In this site, an asparagine near the end of a helix is the residue to know first: the starting binder reached it from two separate loops, with a hydrogen bond to its backbone and more contacts on its side. It belongs to ClpS, the Clp protease adaptor, here from a Lentimicrobiaceae bacterium. ClpS proteins are known for recognizing certain N-terminal residues that mark proteins for degradation.

Target, ClpS: MGTKEKTSVTPEVVEKEADLKNLILYNDDYNTFDFIIDSLVEVCGHDHNQAENCAIIAHHKGKCHIKKGNMDVIRPIYVEMTNRQITVEIV

Starting binder, a nanobody: QVQLVESGGGLVQAGGSLRLSCAASGRTFIINAMGWFRQAPGKEREFVAAIKWSDGSTYYADSVKGRFTISRDNAKNTVYLQMNSLKPEDTAVYYCAALLNPRFSRSEYNYAYWGQGTQVTVSS

A model of the two together, with the target as the first chain:
């Protein structure tokens, strides 16, 4: 869909790469490993292997990219993760 | 959940003053900073000021430094924005916002909760 092809279709929001946001998980000393993994699965939609890998990366490297998407997708996830007192950032 | 309610907006002549208030309620213990953003007609929302819960550090946009002061009532979950020497370009809807992330940010994207906004109009 793009700017050139809006004339013949139902209205639909076309997601552009420039509009995509990134959700970053940061390491913290407060939450258990299992709680972070469970939250990544429950809130971010990770499978268990992805969630475990991200938690390990955040633990060892300080941060891990956990999701990319438009703000409609990212913001509810960001809010819930921060409500759980998990340190995440939208970039 | 956290709820934010702004008050104190209104109409004032250039050179005048207004004091905005933002009361937080609900799970306020998860808040790490509170601040103010504003949006003028036809413009993007911009950062105005914020105060951190941990050490009381304050942050200001360059356009308001020296004129606006953000403060916090430690006995209440309320922040204030004292706006002095108001100019017509300060006219905007002012939004209170809460940052739950312990990493401080001026980016509106990282503020999890928002008030409904209060109109400030500065006449020339």
């Amino acid at each position: 869909m793009g700017t050139k092809e809006k004339t013949s279709v139902t209205p639909e929001v076309v997601e552009k790469e420039a509009d995509l946001k990134n959700l970053i998980l940061y390491n913290d000393d407060y939450n258990t490993f299992d709680f972070i993994i469970d939250s990544l699965v429950e809130v971010c939609g990770h499978d268990h292997n992805q969630a475990e890998n991200c938690a390990i990366i955040a633990h060892h490297k300080g941060k891990c990219h956990i999701k990319k998407g438009n703000m409609d997708v990212i913001r509810p996830i960001y809010v819930e993760m921060t409500n759980r007192q998990i340190t995440v950032e939208i970039v | 959940q956290v709820q934010l309610v702004e008050s104190g907006g209104g109409l004032v002549q250039a050179g005048g003053s207004l004091r905005l208030s933002c009361a937080a309620s609900g799970r306020t213990f998860i808040i790490n900073a509170m601040g103010w953003f504003r949006q003028a007609p036809g413009k993007e929302r911009e950062f105005v000021a914020a105060i951190k819960w941990s050490d009381g550090s304050t942050y200001y946009a360059d356009s308001v430094k020296g004129r606006f002061t953000i403060s916090r009532d430690n006995a209440k979950n309320t922040v204030y924005l004292q706006m002095n020497s108001l100019k017509p370009e300060d006219t905007a809807v002012y939004y209170c916002a809460a940052l739950l992330n312990p990493r401080f940010s001026r980016s509106e994207y990282n503020y999890a909760y928002w008030g409904q906004g209060t109109q400030v109009t500065v006449s020339s």

That asparagine is the target's N83. In the starting complex the binder's R27, in CDR1, hydrogen-bonded to its backbone, while L100 and Y113, both in CDR3, packed against it. CDR3 did most of the remaining work, running past the target's helix residues R75 and Y78 and its strand residues V88 and I90. Everything here, structures and binding effects alike, was predicted by computation; nothing was measured. Each candidate below was compared with the parent, the best design up to that point.

The first candidate was I30V, in CDR1. I30 packed on the target's Q85, in a loop just past N83. Engineered into the parent, the swap was predicted to loosen binding, so the parent stayed. V30 kept no steady contact with the target. Valine is one carbon shorter than isoleucine, which probably left it short of Q85.

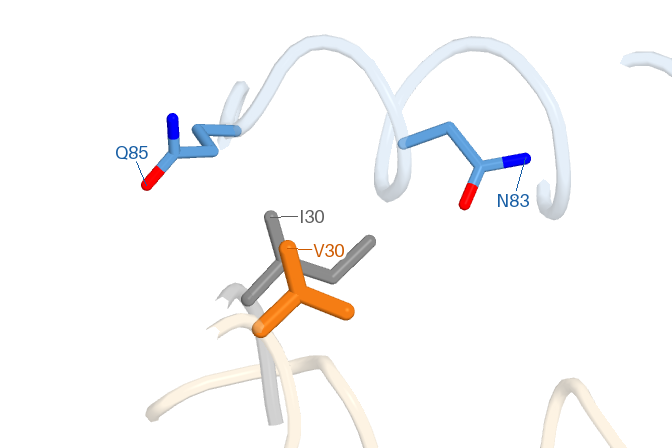
Close-up of I30V, with the old side chain in gray, the new one in orange and the target's N83 and Q85 in blue. The close-ups each come from a single predicted structure, whose polar contacts are dashed; some don't hold up in repeat predictions, and the text doesn't count them.

Next came R103L, in CDR3. R103 lay against the target's Y26 and T87. The substitution was predicted to enhance affinity, and L103 was carried into the new parent. Leucine rested on the same two residues, so the contact list alone doesn't explain the gain. A plausible reason is that an uncharged, greasy side chain suited the tyrosine's ring better than a charged one.

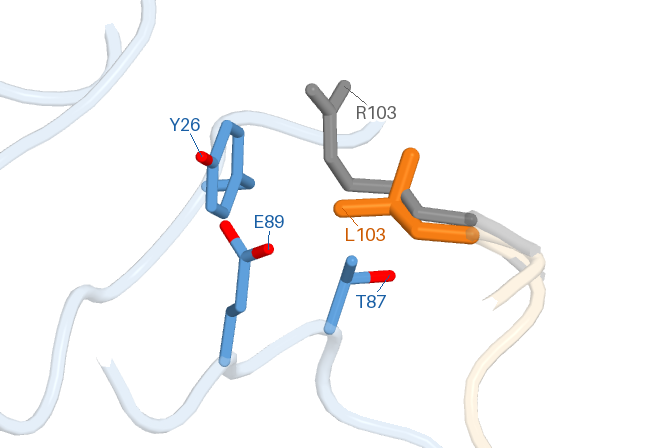
Close-up of R103L beside the target's Y26, T87 and E89.

Consider N110Q, at a CDR3 position between the target's helix and strand. N110 made a backbone hydrogen bond to Y78 and packed on it, and its side chain hydrogen-bonded to the backbone of I90. The swap was predicted to improve binding and became part of the parent. Q110 kept both hydrogen bonds and now packed on I90, probably because glutamine is longer. Elsewhere, the binder's N101 gained a hydrogen bond to Y78 and its A112 came to rest on V79.

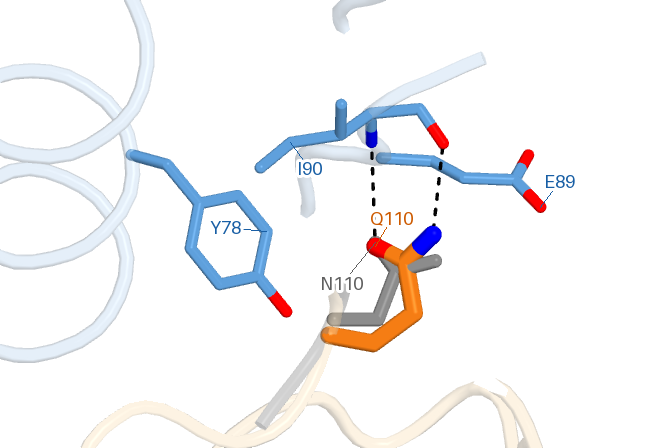
Close-up of N110Q with the target's Y78, E89 and I90.

Y113N changed the CDR3 tyrosine that both hydrogen-bonded to the target's N83 and packed on it. The prediction was unfavorable for binding, and the parent was kept. N113 held no steady contact. Small gains by the binder's L103 on E89 and Q110 on Y78 did not make up for it, and Y109 lost its packing on K21. The likely reason is size: asparagine is much smaller and has no ring to lay on N83.

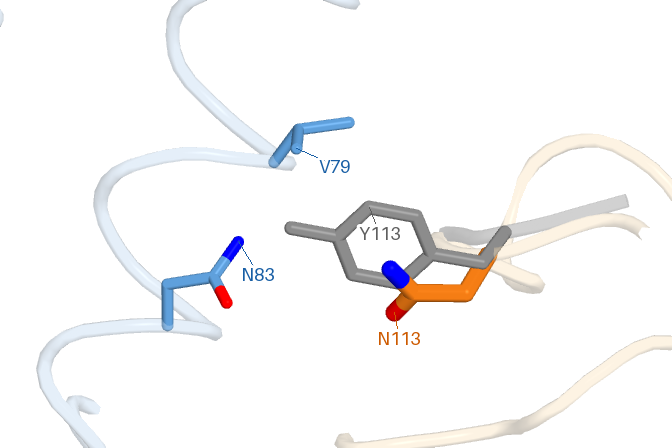
Close-up of Y113N with the target's V79 and N83.

A112D put an acid where the binder's alanine had packed on the target's V79 and made a backbone hydrogen bond to R75. The variant's predicted binding paralleled the parent's, and the swap was not carried forward. D112 kept the backbone bond and traded the V79 contact for a side-chain hydrogen bond to T82. Q110 gained contacts with Y78 while Y109 let go of K21. The new polar contact may have roughly paid for the lost nonpolar one.

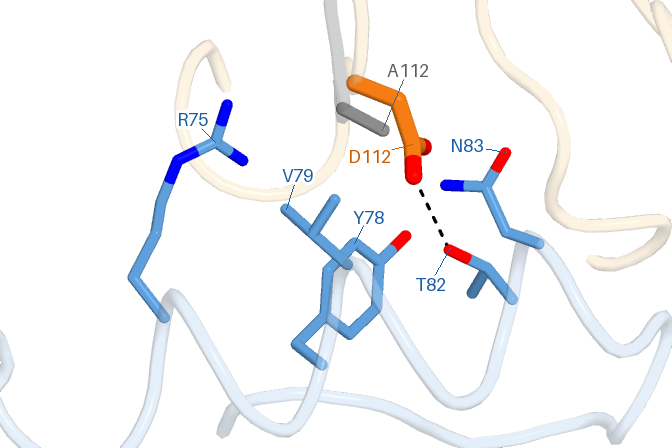
Close-up of A112D with the target's R75, Y78, V79, T82 and N83.

The same alanine, with the same contacts to R75 and V79, was then replaced by lysine, A112K. This variant would presumably show far weaker binding than the parent, which stayed in place. No binding arrangement was predicted with confidence, so there were no new contacts to read. Since aspartate was tolerated here, charge in itself is a poor explanation; lysine's length, or its positive charge close to R75, is a likelier one.

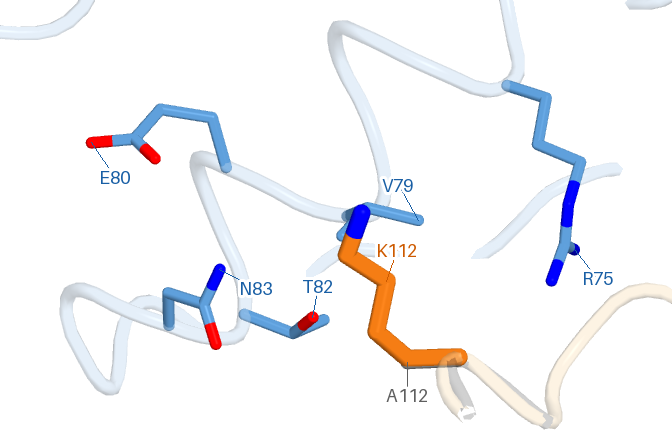
Close-up of A112K laid onto the parent's pose, with the target's R75, V79, E80, T82 and N83.

L100F enlarged a CDR3 leucine that packed on the target's T82 and N83. Engineered into the parent, it was predicted to loosen binding by a large margin, and the parent was retained. F100 still touched T82 but lost N83. The binder's Y113 also stopped packing on N83, N101 lost its bond to Y78, and A112 left V79. The bulky ring was probably too large for the space leucine had filled.

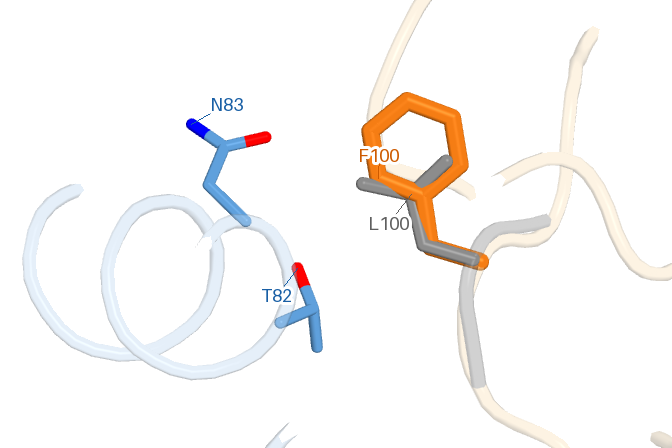
Close-up of L100F with the target's T82 and N83.

N101S/Y109V changed two CDR3 positions together. N101 hydrogen-bonded to the target's Y78 and to the backbone of V88; Y109 packed on K21 and M71 and made a backbone hydrogen bond to R75. The double substitution was predicted to enhance affinity, and both swaps entered the parent. S101 only grazed Y78, T87 and V88, while V109 kept M71 and the R75 bond but gave up K21. Fewer contacts don't explain a gain, and the pair can't be split into separate credits. At most, V109 shows that a small nonpolar side chain could still cover M71.

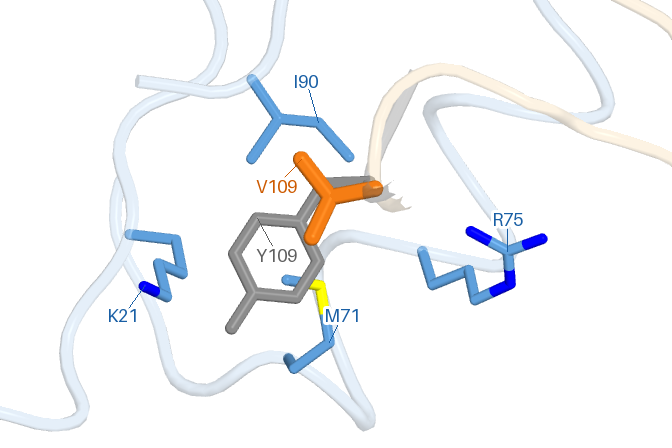
Close-up of Y109V with the target's K21, M71, R75 and I90.

Consider L100D/A112T, another pair in CDR3. L100 packed on the target's T82 and N83; A112 packed on V79 and held R75 through its backbone. The pair was predicted to worsen binding greatly, and the parent was unchanged. The model settled on no reliable placement. An acid in place of a greasy leucine is a likely contributor, but A112T was not tested alone, so the blame stays shared.

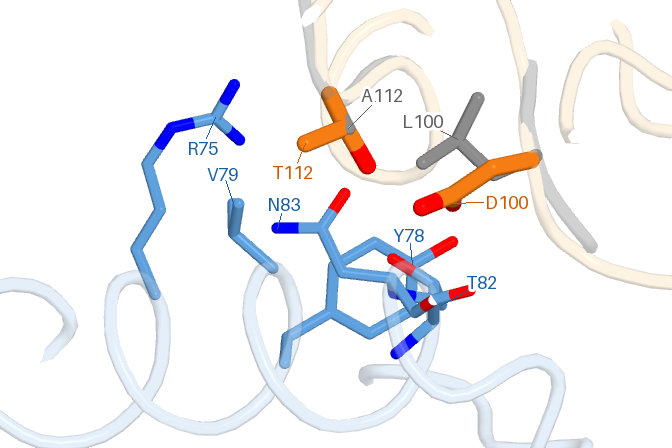
Close-up of L100D/A112T laid onto the parent's pose, with the target's R75, Y78, V79, T82 and N83.

L99I was a subtle swap between two side chains of equal size and different branching. L99 only grazed the target's Y78. The prediction was unfavorable for binding, and the parent was kept. I99 grazed Y78 just as lightly, so the contacts don't explain the loss.

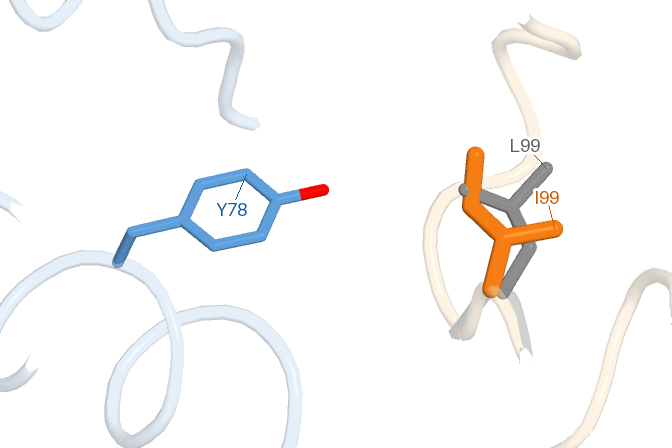
Close-up of L99I with the target's Y78.

R27Y/P102T joined a CDR1 swap to a CDR3 one. R27 hydrogen-bonded to the backbone of the target's N83, and P102 packed on T87. The candidate's predicted binding fell far below the parent's, which was retained. Y27 found no steady contact, and T102 only skimmed T87; V109's new contact with I90 was no remedy. Weakened contacts at both sites may have contributed, but neither swap was isolated.

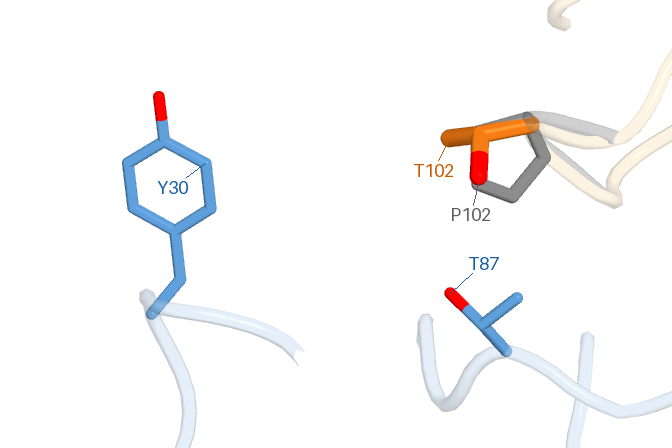
Close-up of P102T with the target's Y30 and T87.

I30L returned to the CDR1 isoleucine, which in this parent packed on both N83 and Q85 of the target. The variant would presumably show binding on par with the parent, and it was not carried forward. L30 touched the same two residues, as fits a side chain of the same size and greasiness. R27 lost its hydrogen bond to N83 and L100 its packing there, with no clear predicted cost.

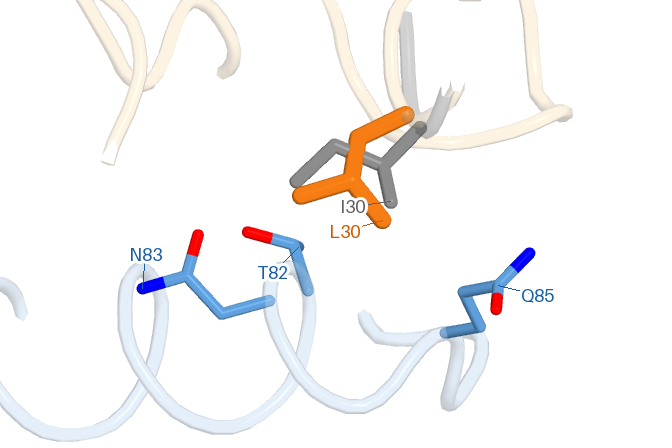
Close-up of I30L with the target's T82, N83 and Q85.

L103V trimmed the leucine that packed on the target's Y26 and T87. Engineered into the parent, the swap was predicted to loosen binding, so leucine stayed. V103 lost Y26 and only brushed T87. The shorter side chain probably could not span both.

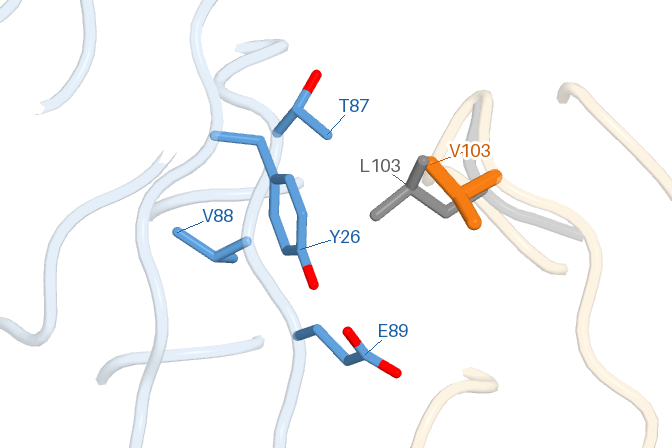
Close-up of L103V with the target's Y26, T87, V88 and E89.

L100F was tried again, now in the parent carrying S101 and V109. L100 still packed on the target's T82 and N83. The substitution was predicted to reduce affinity sharply, and the parent stood. F100 again kept T82 and lost N83. The same result in a second background strengthens the inference that the ring is too bulky here.

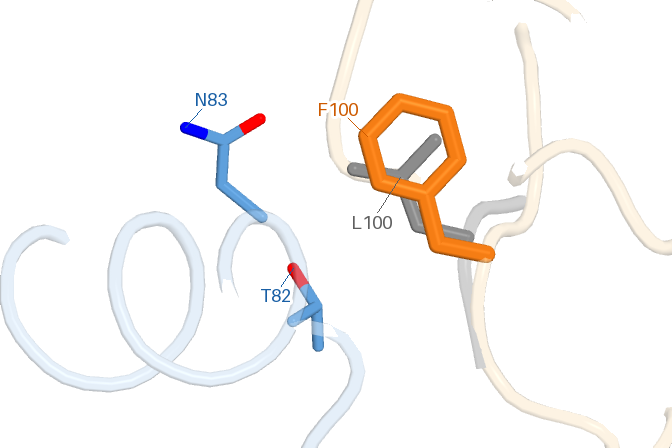
Close-up of L100F in the later parent, with the target's T82 and N83.

Consider R27K/A112G. R27 hydrogen-bonded to the backbone of the target's N83; A112 packed on V79 and made its backbone bond to R75. The pair was predicted to worsen binding, and the parent was kept. K27 only grazed N83, and G112 did little more at R75 and V79, although Y113 picked up V79. Glycine has no side chain to offer V79, which may have mattered, but the two swaps can't be separated.

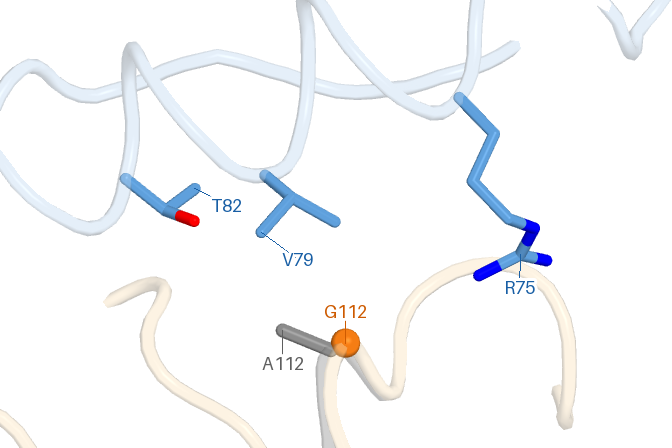
Close-up of A112G with the target's R75, V79 and T82.

Q110N reversed an earlier swap in the newer parent. Q110 bonded to the target's Y78 through both backbone and side chain, hydrogen-bonded to the backbone of I90 and packed on I90. The prediction was unfavorable for binding, so glutamine stayed. N110 kept the backbone bond to Y78 and the bond to I90 but no longer packed on I90. S101 gained a bond to the backbone of V88, and V109 touched I90. The shorter side chain again looks like the likely reason.

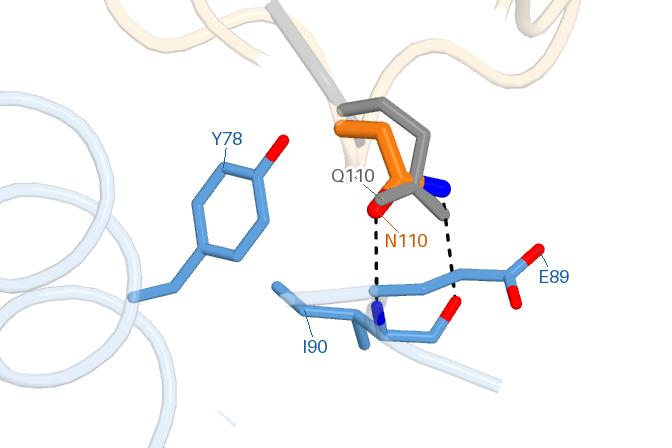
Close-up of Q110N with the target's Y78, E89 and I90.

I30L/Y111N paired the CDR1 leucine with a change in CDR3. I30 packed on the target's N83 and Q85, and Y111 made a backbone hydrogen bond to R75. The candidate's predicted binding was far below the parent's, which remained. No dependable arrangement emerged. Because I30L alone had been about neutral in this parent, suspicion falls on Y111N or on the combination, though the contacts don't show why.

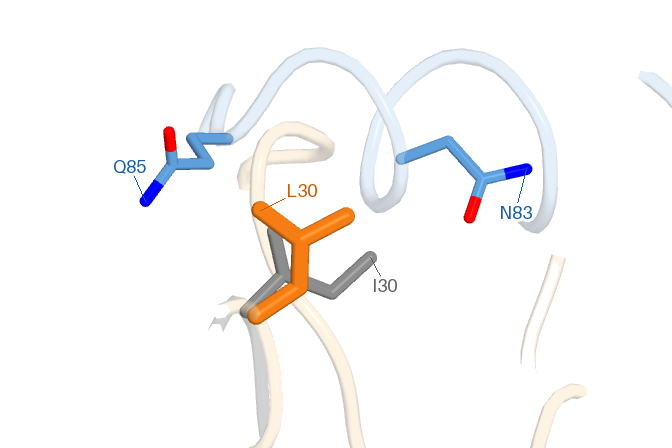
Close-up of I30L from the I30L/Y111N candidate, laid onto the parent's pose, with the target's N83 and Q85.

L100K put a long, charged side chain where leucine had packed on the target's T82 and N83. This variant would presumably show far weaker binding than the parent, which was kept. Once more the model gave no trustworthy placement. A positive charge is a poor replacement for a greasy contact, which is probably part of the reason.

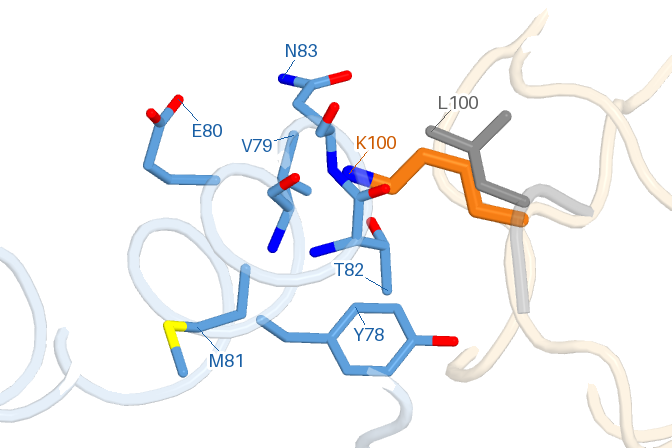
Close-up of L100K laid onto the parent's pose, with the target's Y78, V79, E80, M81, T82 and N83.

The overall best was therefore the parent carrying R103L, N110Q, N101S and Y109V, predicted to bind far better than the starting nanobody.

Final binder: QVQLVESGGGLVQAGGSLRLSCAASGRTFIINAMGWFRQAPGKEREFVAAIKWSDGSTYYADSVKGRFTISRDNAKNTVYLQMNSLKPEDTAVYYCAALLSPLFSRSEVQYAYWGQGTQVTVSS

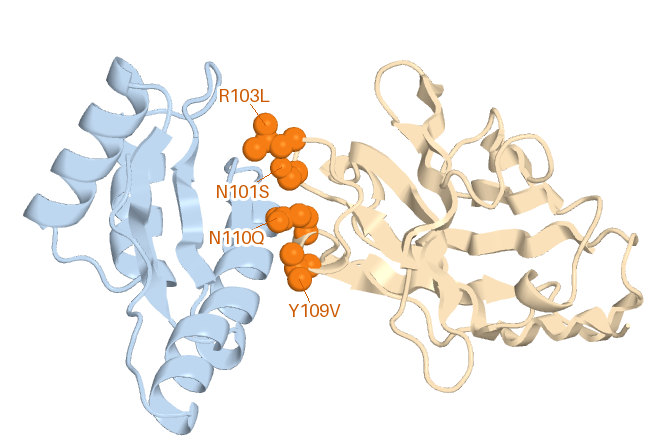
The whole final complex, with the target in pale blue, the binder in pale orange and the side chains that differ from the start as orange spheres.

For this target, the predictions favored a CDR3 that set mostly uncharged side chains between the helix and the neighboring strand. Position 100 wanted leucine against T82 and N83: phenylalanine failed twice and lysine once, and aspartate failed as part of a pair. Position 103 wanted a nonpolar side chain long enough to cover Y26 and T87, so leucine was favored over both arginine and valine. Position 110 favored glutamine, which bonded to Y78 and I90 and had the length to pack on I90. Position 113 favored tyrosine over asparagine against N83.

Position 112 suited something small beside V79 and R75; aspartate was tolerated, lysine was not, and threonine and glycine were seen only in losing pairs. In CDR1, position 30 accepted isoleucine or leucine near Q85, but valine was too short. Serine at 101 and valine at 109 helped as a pair, with no way to rank them. The case for keeping R27, P102 and Y111 is softer, since their swaps came only in pairs, and R27's bond to N83 also lapsed in a variant that was about neutral. Leucine was favored over isoleucine at 99, for reasons the contacts leave open. Above all, the predictions advise against bulk or charge at 100, lysine at 112, and shortened side chains at 30, 103 and 110.